Q: The target is a MogA/MoaB family molybdenum cofactor biosynthesis protein: MVSTRVAAGEATDHTGGPLVAALRSWGFDCDEPTVVPDIASSGQRSLGVALRTLVRSGVSVVVTTGGTGLTRDDVTPEVTAGLGGRVVPGIAEALRAAGMARGVPTAALSRGMACVVDDTLIVNLAGSRGAVADGVAVLADIVPHAVRQISRPVSAVLEA

The starting minibinder, our first template, is: DDDDDAEYEVELDRLDDDNYLATITERDGGRKRRIMIPVSEDEAGRLTPRRARRLFKELDDGEFNQPIIIVAARRRDDDDDDDDDD

Backbone model:
């Protein structure tokens, strides 16, 4: 079974590299991917700290791949929800719909979510190559707009 | 004495009474990669450059079971002039 790997530069990895390239093409500064390996036992807390660390670092958008299926170890949506953000259900709906429209009915089984935590949009993708490709296509028109909306100044503060 | 000029940094964030999240950053010629793993207090004391190198080799070889890949990005402001807080 081919595992998901993070790759920089060369497009031999079918998940992390395409996401980095996509975010850069949308106008973001995007570093190499971060990996949280082997989350089966204590990984729920580890992933949570990783996501909080990224939010606190001031990033505008975080995209995750993997951990959205039906197994006991698929905990990415629950960890993401536990950050206490405002849920954006339409993003996950659009992602599932794109997979189903391309002839993958099992896209409906992804439990991925999206939310806004402080000033950061977080979006879960399923871990397959196809799910990442669908994510890139769907999010291209969504993420830049969402980030601009999130970064909008608070009007009452601006009058002072 | 190693022929690789990569540098490794480790940051520790407490997970619970017995464990930390280690954020291990590899820097190699301006490139930067990160692995975040849980470690016990004893394991944290043993995160040497050799151990870090081995973790990134395991990543490159696809040896991790069901890793989560995280891509984070920052909005780029085109206006970078002197309207900062000073």
């Amino acid at each position: 079974m081919v595992s998901t790997r993070v790759a920089a530069g060369e497009a031999t990895d079918h998940t992390g590299g395409p996401l980095v390239a996509a975010l850069r093409s949308w106008g973001f500064d995007c570093d190499e991917p971060t990996v949280v390996p082997d989350i089966a036992s204590s990984g729920q807390r580890s992933l949570g700290v990783a996501l909080r660390t990224l939010v606190r670092s001031g990033v505008s958008v975080v995209v995750t791949t993997g951990g959205t299926g039906l197994t006991r170890d698929d905990v990415t949506p629950e960890v993401t929800a536990g950050l206490g953000g405002r849920v954006v259900p339409g993003i996950a709906e659009a992602l599932r719909a794109a997979g189903m429209a391309r002839g993958v009915p099992t896209a409906a089984l992804s439990r991925g979510m999206a939310c806004v935590v402080d000033d950061t949009l977080i979006v879960n993708l399923a871990g397959s190559r196809g799910a990442v490709a669908d994510g890139v296509a769907v999010l291209a028109d969504i993420v830049p707009h969402a980030v601009r909306q999130i970064s909008r100044p608070v009007s009452a503060v601006l009058e002072a | 004495d190693d022929d690789d000029d990569a540098e490794y940094e480790v940051e520790l964030d407490r997970l619970d009474d017995d464990n930390y999240l280690a954020t291990i950053t590899e820097r190699d010629g301006g490139r930067k990669r990160r692995i975040m793993i849980p470690v016990s207090e004893d394991e944290a004391g043993r995160l040497t450059p050799r151990r870090a190198r081995r973790l990134f080799k395991e990543l490159d070889d696809g040896e991790f079971n069901q890793p989560i890949i995280i891509v984070a990005a920052r909005r780029r402001d085109d206006d970078d002039d002197d309207d900062d807080d000073d």

A: None of these binders has been made or tested; all structures and binding effects are predictions.

Q: The binder's Asp81 sits in a loop with no steady target contact. With D81P, would the binder hold on more firmly?

A: No, about as firmly as before, by prediction. Proline finds no lasting contact either, which probably explains the indifference. The template stays.

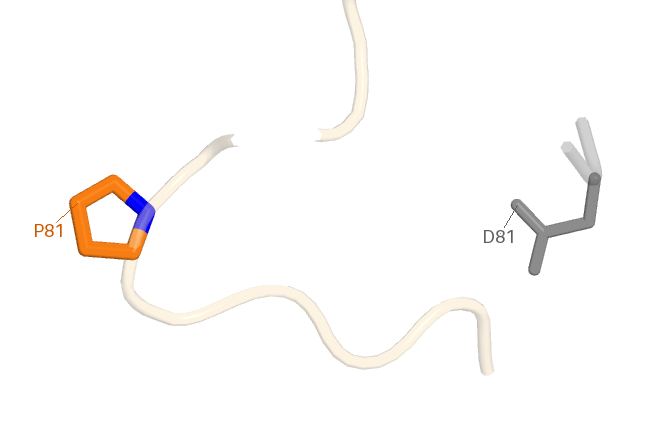
D81P, with the old binder laid onto the new pose, the old side chain gray and the new one orange; target residues, blue in close-ups, are too distant to appear. Dashes in these pictures mark polar contacts in a single prediction; the text follows the consensus of the predictions, so the two can differ.

Q: The binder's helical Leu59 rests on target Val35, and its loop residue Gln66 grazes target Asp38, Ile39 and Asp73. Does L59I/Q66N improve binding?

A: No, predicted binding stays about the same, so neither mutation is kept. Ile59 moves to target Pro37, and Asn66 only brushes target Asp74. Contacts gained and lost elsewhere may offset each other.

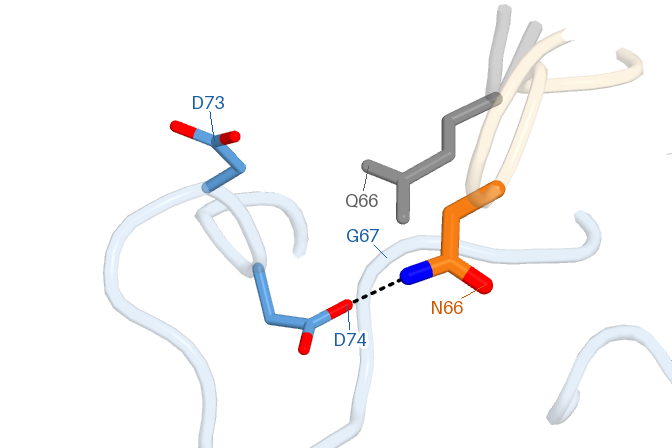
Q66N with target Gly67, Asp73 and Asp74.

Q: Ile37, in the binder's third strand, lies against target Pro37. Would I37R make the complex more or less stable?

A: About equally stable in the model, and the template stands. Arg37 has no steady partner, and some nonpolar contacts disappear, but a new salt bridge from binder Arg31 to target Glu32 may help compensate.

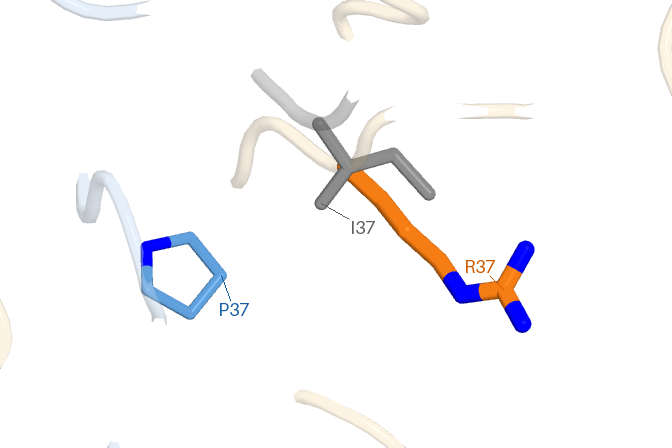
I37R with target Pro37.

Q: In that strand, Lys32 forms a salt bridge with target Asp31. If the binder carried K32R, would binding get stronger?

A: No, it is expected to stay about the same. Arginine keeps the positive charge and the bridge, so either residue seems to serve. Lysine remains.

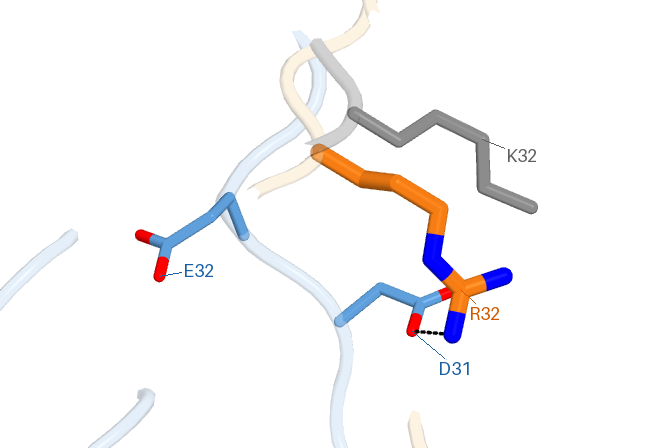
K32R with target Asp31 and Glu32.

Q: The binder's Arg34, also in that strand, leans on target Thr34 and pairs backbones with target Val35. Its loop residue Gly62 skims target Arg5. Does R34Y/G62Y weaken or strengthen the grip?

A: It weakens the predicted grip and is dropped. The pose shifts, Tyr34 meets target Ala8, and Tyr62 has no stable contact. Binder residues 34 and 36 both lose their backbone bonds to target Val35, a plausible cause, though either mutation could be responsible.

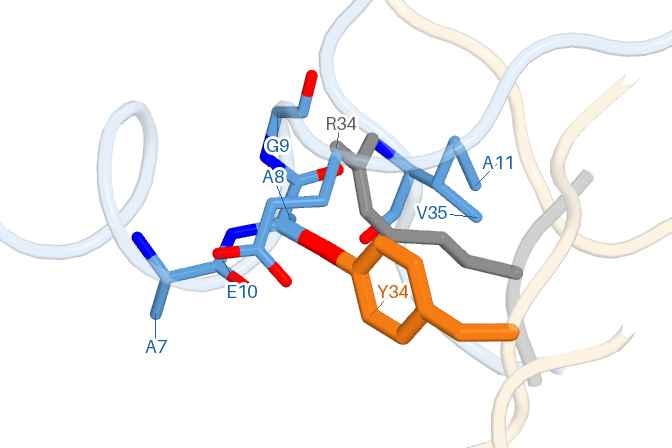
R34Y with target Ala7 through Ala11 and Val35, the old binder laid onto the new pose.

Q: Leu15, in the binder's first strand, touches target Arg45 and Val49. Any binding penalty from L15E/R34W, which also replaces the arginine beside target Thr34 and Val35?

A: Yes, a predicted penalty, so the template holds. The binder shifts, Glu15 loses leucine's contacts, and Trp34 only grazes target residues 8 to 10. Both mutants with an aromatic at 34 lose its strand pairing, hinting at a poor fit, but neither isolates that mutation.

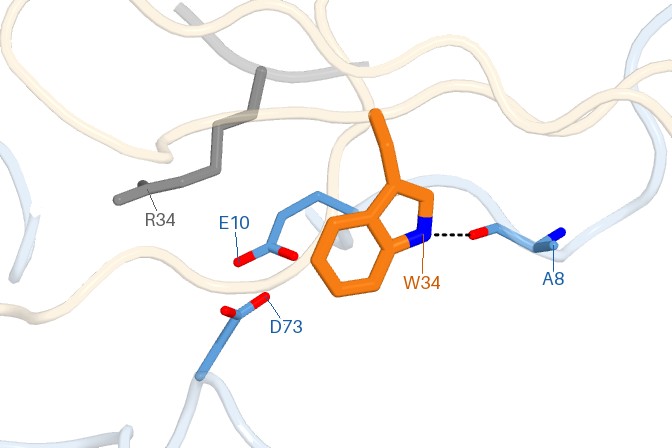
R34W with target Ala8, Glu10 and Asp73, the old binder laid onto the new pose.

Q: Next to that same Arg34, the binder's Ile35 sits on target Pro37. Would R34K/I35L give a firmer hold?

A: No, the computed hold is about as firm as before, and neither is adopted. Lys34 preserves arginine's packing and backbone pairing, while Leu35 touches target Val35 and Pro37. Similar chemistry apparently does the same job.

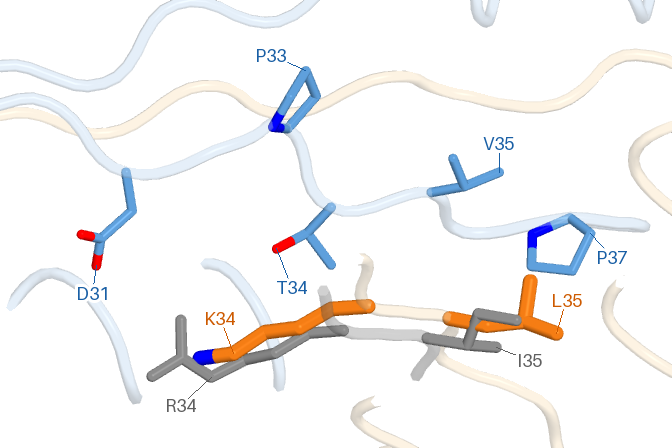
R34K/I35L with target Asp31, Pro33, Thr34, Val35 and Pro37.

Q: Arg75, ending the binder's fourth strand, contacts target Phe28 and Val147 and makes a backbone hydrogen bond to target Ser60. Does R75P improve binding?

A: Yes, predicted binding goes up, and this mutant becomes the template. Pro75 gives up the hydrogen bond but nestles against all three residues, and binder Arg76 gains a backbone bond to target Gly27. The rigid ring may steady the strand's end while suiting its largely nonpolar neighbors.

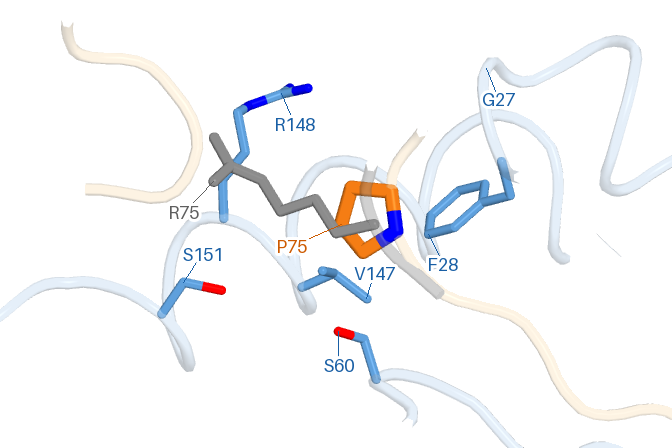
R75P with target Gly27, Phe28, Ser60, Val147, Arg148 and Ser151.

Q: Pro38, in the binder's third strand, touches target Ser46. Would P38V make the complex more or less stable?

A: More stable, by prediction, so it joins the template. Val38 covers Arg45, Ser46 and Val49 on a target helix, and its backbone hydrogen-bonds to Ser46. Unlike proline, valine has a backbone NH to donate, which may help alongside the wider packing.

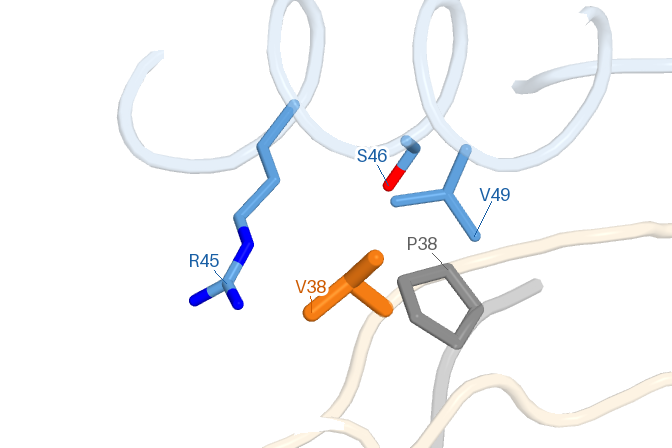
P38V with target Arg45, Ser46 and Val49.

Q: In the binder's fourth strand, Ile70 contacts target Leu51 and Thr64, and Val71 contacts target Leu19, Val20, Leu23, Cys30 and Pro33. Their backbones bond to target Thr34 and Val63, respectively. Would I70N/V71S make binding stronger?

A: No, it is predicted to weaken greatly, and the pair is discarded. The pose changes: Asn70 takes over the contacts with target Leu19 and Val63, and Ser71 moves to target Leu54 and Val59. The strand seems to slip by one residue, probably because polar side chains are costly to bury in these greasy surroundings.

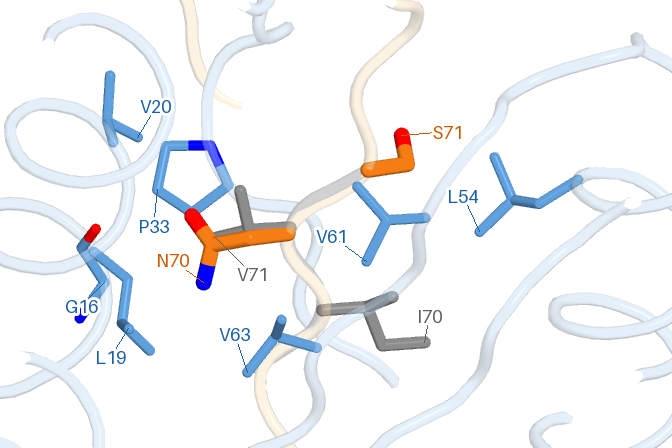
I70N/V71S with target Gly16, Leu19, Val20, Pro33, Leu54, Val61 and Val63.

Q: Asp82, in the binder's tail, has no lasting target contact. Does D82F weaken or strengthen the grip?

A: Neither; the modelled grip is essentially unchanged, as is the template. Phe82 just brushes target Arg148, apparently too lightly to matter.

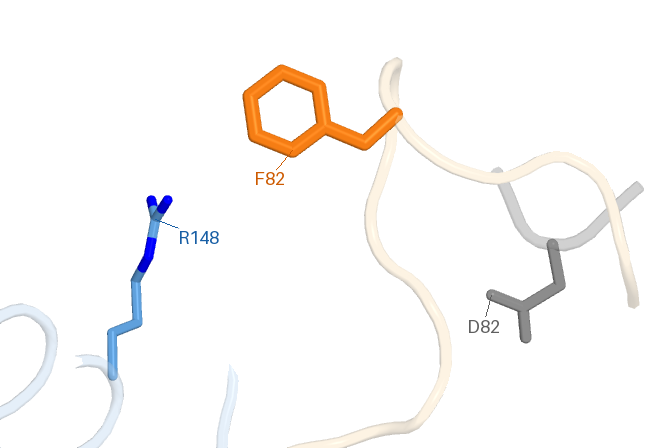
D82F with target Arg148, the old binder laid onto the new pose.

Q: The binder's Leu59 now rests on target Ala8 and Val35. Any penalty from L59I alone?

A: Yes, a penalty is predicted, so leucine stays. Ile59 trades target Ala8 for Pro37, and binder Gln66 loses a hydrogen bond to target Asp74. The contacts don't clearly explain the result, and the same mutation was neutral alongside Q66N on the earlier template.

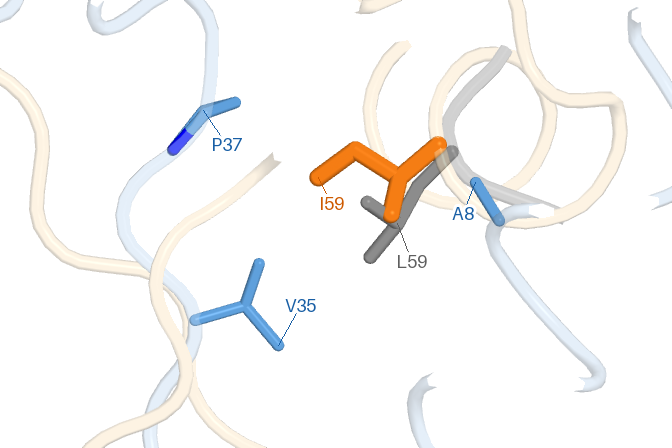
L59I with target Ala8, Val35 and Pro37.

Q: Ala73, in the binder's fourth strand, tucks against target Leu23, Phe28 and Cys30 and pairs backbones with target Ser60 and Val61. Would A73Y give a firmer hold?

A: No, a far looser one in the prediction, and alanine is retained. The pose shifts, with Tyr73 lying against target Asp29 and Val59 and bonding to the Asp29 backbone. Alanine's niche is probably too small for the ring, forcing the strand out of register.

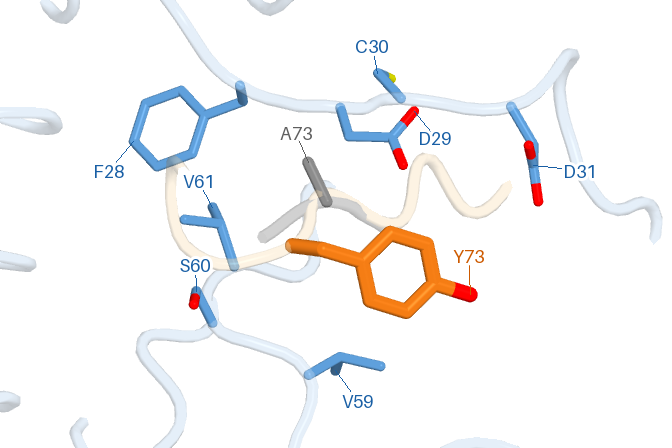
A73Y with target Phe28 through Asp31 and Val59 through Val61.

Q: The binder's Val71 sits among target Leu19, Val20, Leu23, Cys30 and Pro33, while its Asp82 has no steady partner. Does V71F/D82F improve binding?

A: Yes, computed binding goes up, and both mutations enter the template. Phe71 keeps the backbone bond to target Val63 and packs against target Leu19, Val20, Pro33 and Thr65. Phe82 makes no steady contact and was neutral alone, so the gain probably comes from Phe71 filling its hydrophobic pocket more fully.

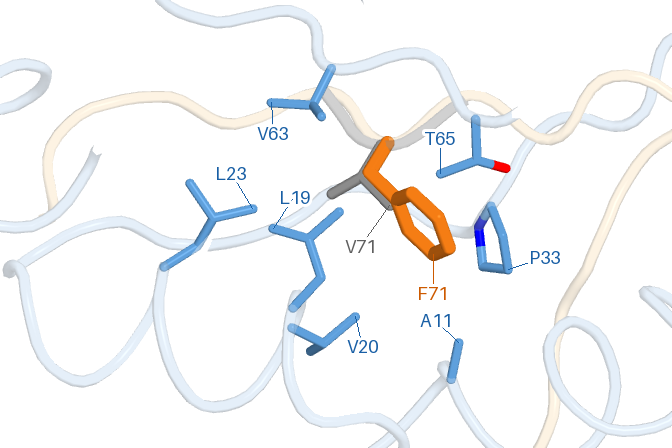
V71F with target Ala11, Leu19, Val20, Leu23, Pro33, Val63 and Thr65.

Q: Arg31, in the binder's third strand, hydrogen-bonds to the backbone of target Gly9. Would R31P make the complex more or less stable?

A: About equally stable, by prediction, so arginine stays. Pro31 rests on target Glu32 in place of binder Lys32. The lost hydrogen bond seems dispensable.

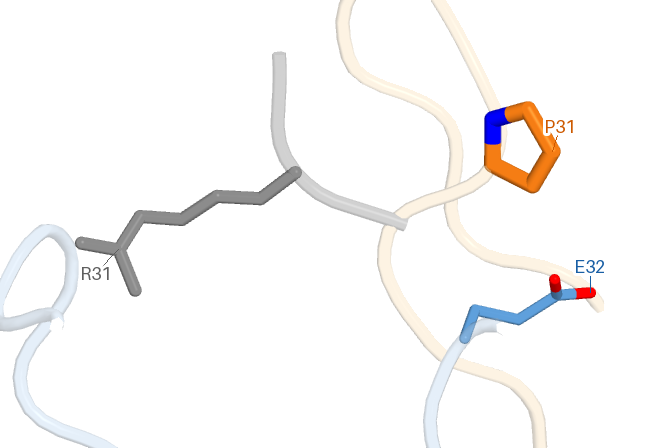
R31P with target Glu32, the old binder laid onto the new pose.

Q: Which design is best overall?

A: The one carrying P38V/V71F/R75P/D82F, with a confidently modelled interface and far better predicted binding than the start: DDDDDAEYEVELDRLDDDNYLATITERDGGRKRRIMIVVSEDEAGRLTPRRARRLFKELDDGEFNQPIIIFAARPRDDDDDFDDDD

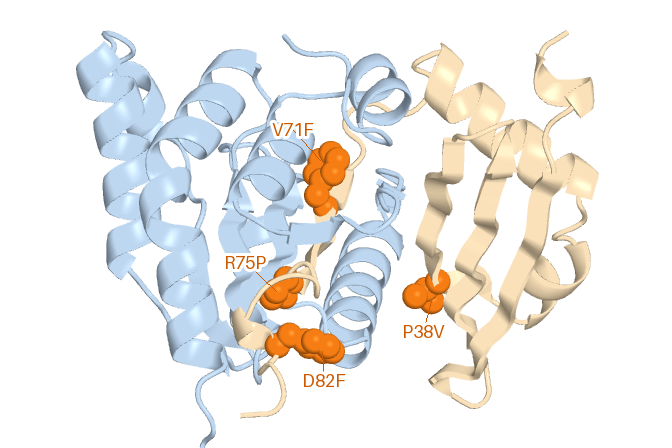
The final complex, with the target pale blue, the binder pale orange and side chains that differ from the start as orange spheres.

Q: What does this target want from a binder?

A: The predictions favor a strand at binder positions 68 to 75 that pairs with target backbone on both sides, around residues 29 to 36 and 60 to 65. It does best with hydrophobic side chains at 70 and 71, particularly phenylalanine at 71, a small alanine at 73 and proline at 75.

Binder positions 34 and 36 add pairing with target Val35, with arginine or lysine fitting at 34. Valine is favored at binder position 38, against the target helix, and leucine is the safer choice at 59.

The predictions argue against making 70 and 71 polar together, against bulk at 73 and, less certainly, against aromatics at 34. The mutations tried at 81 and 82 in the binder's tail make little predicted difference.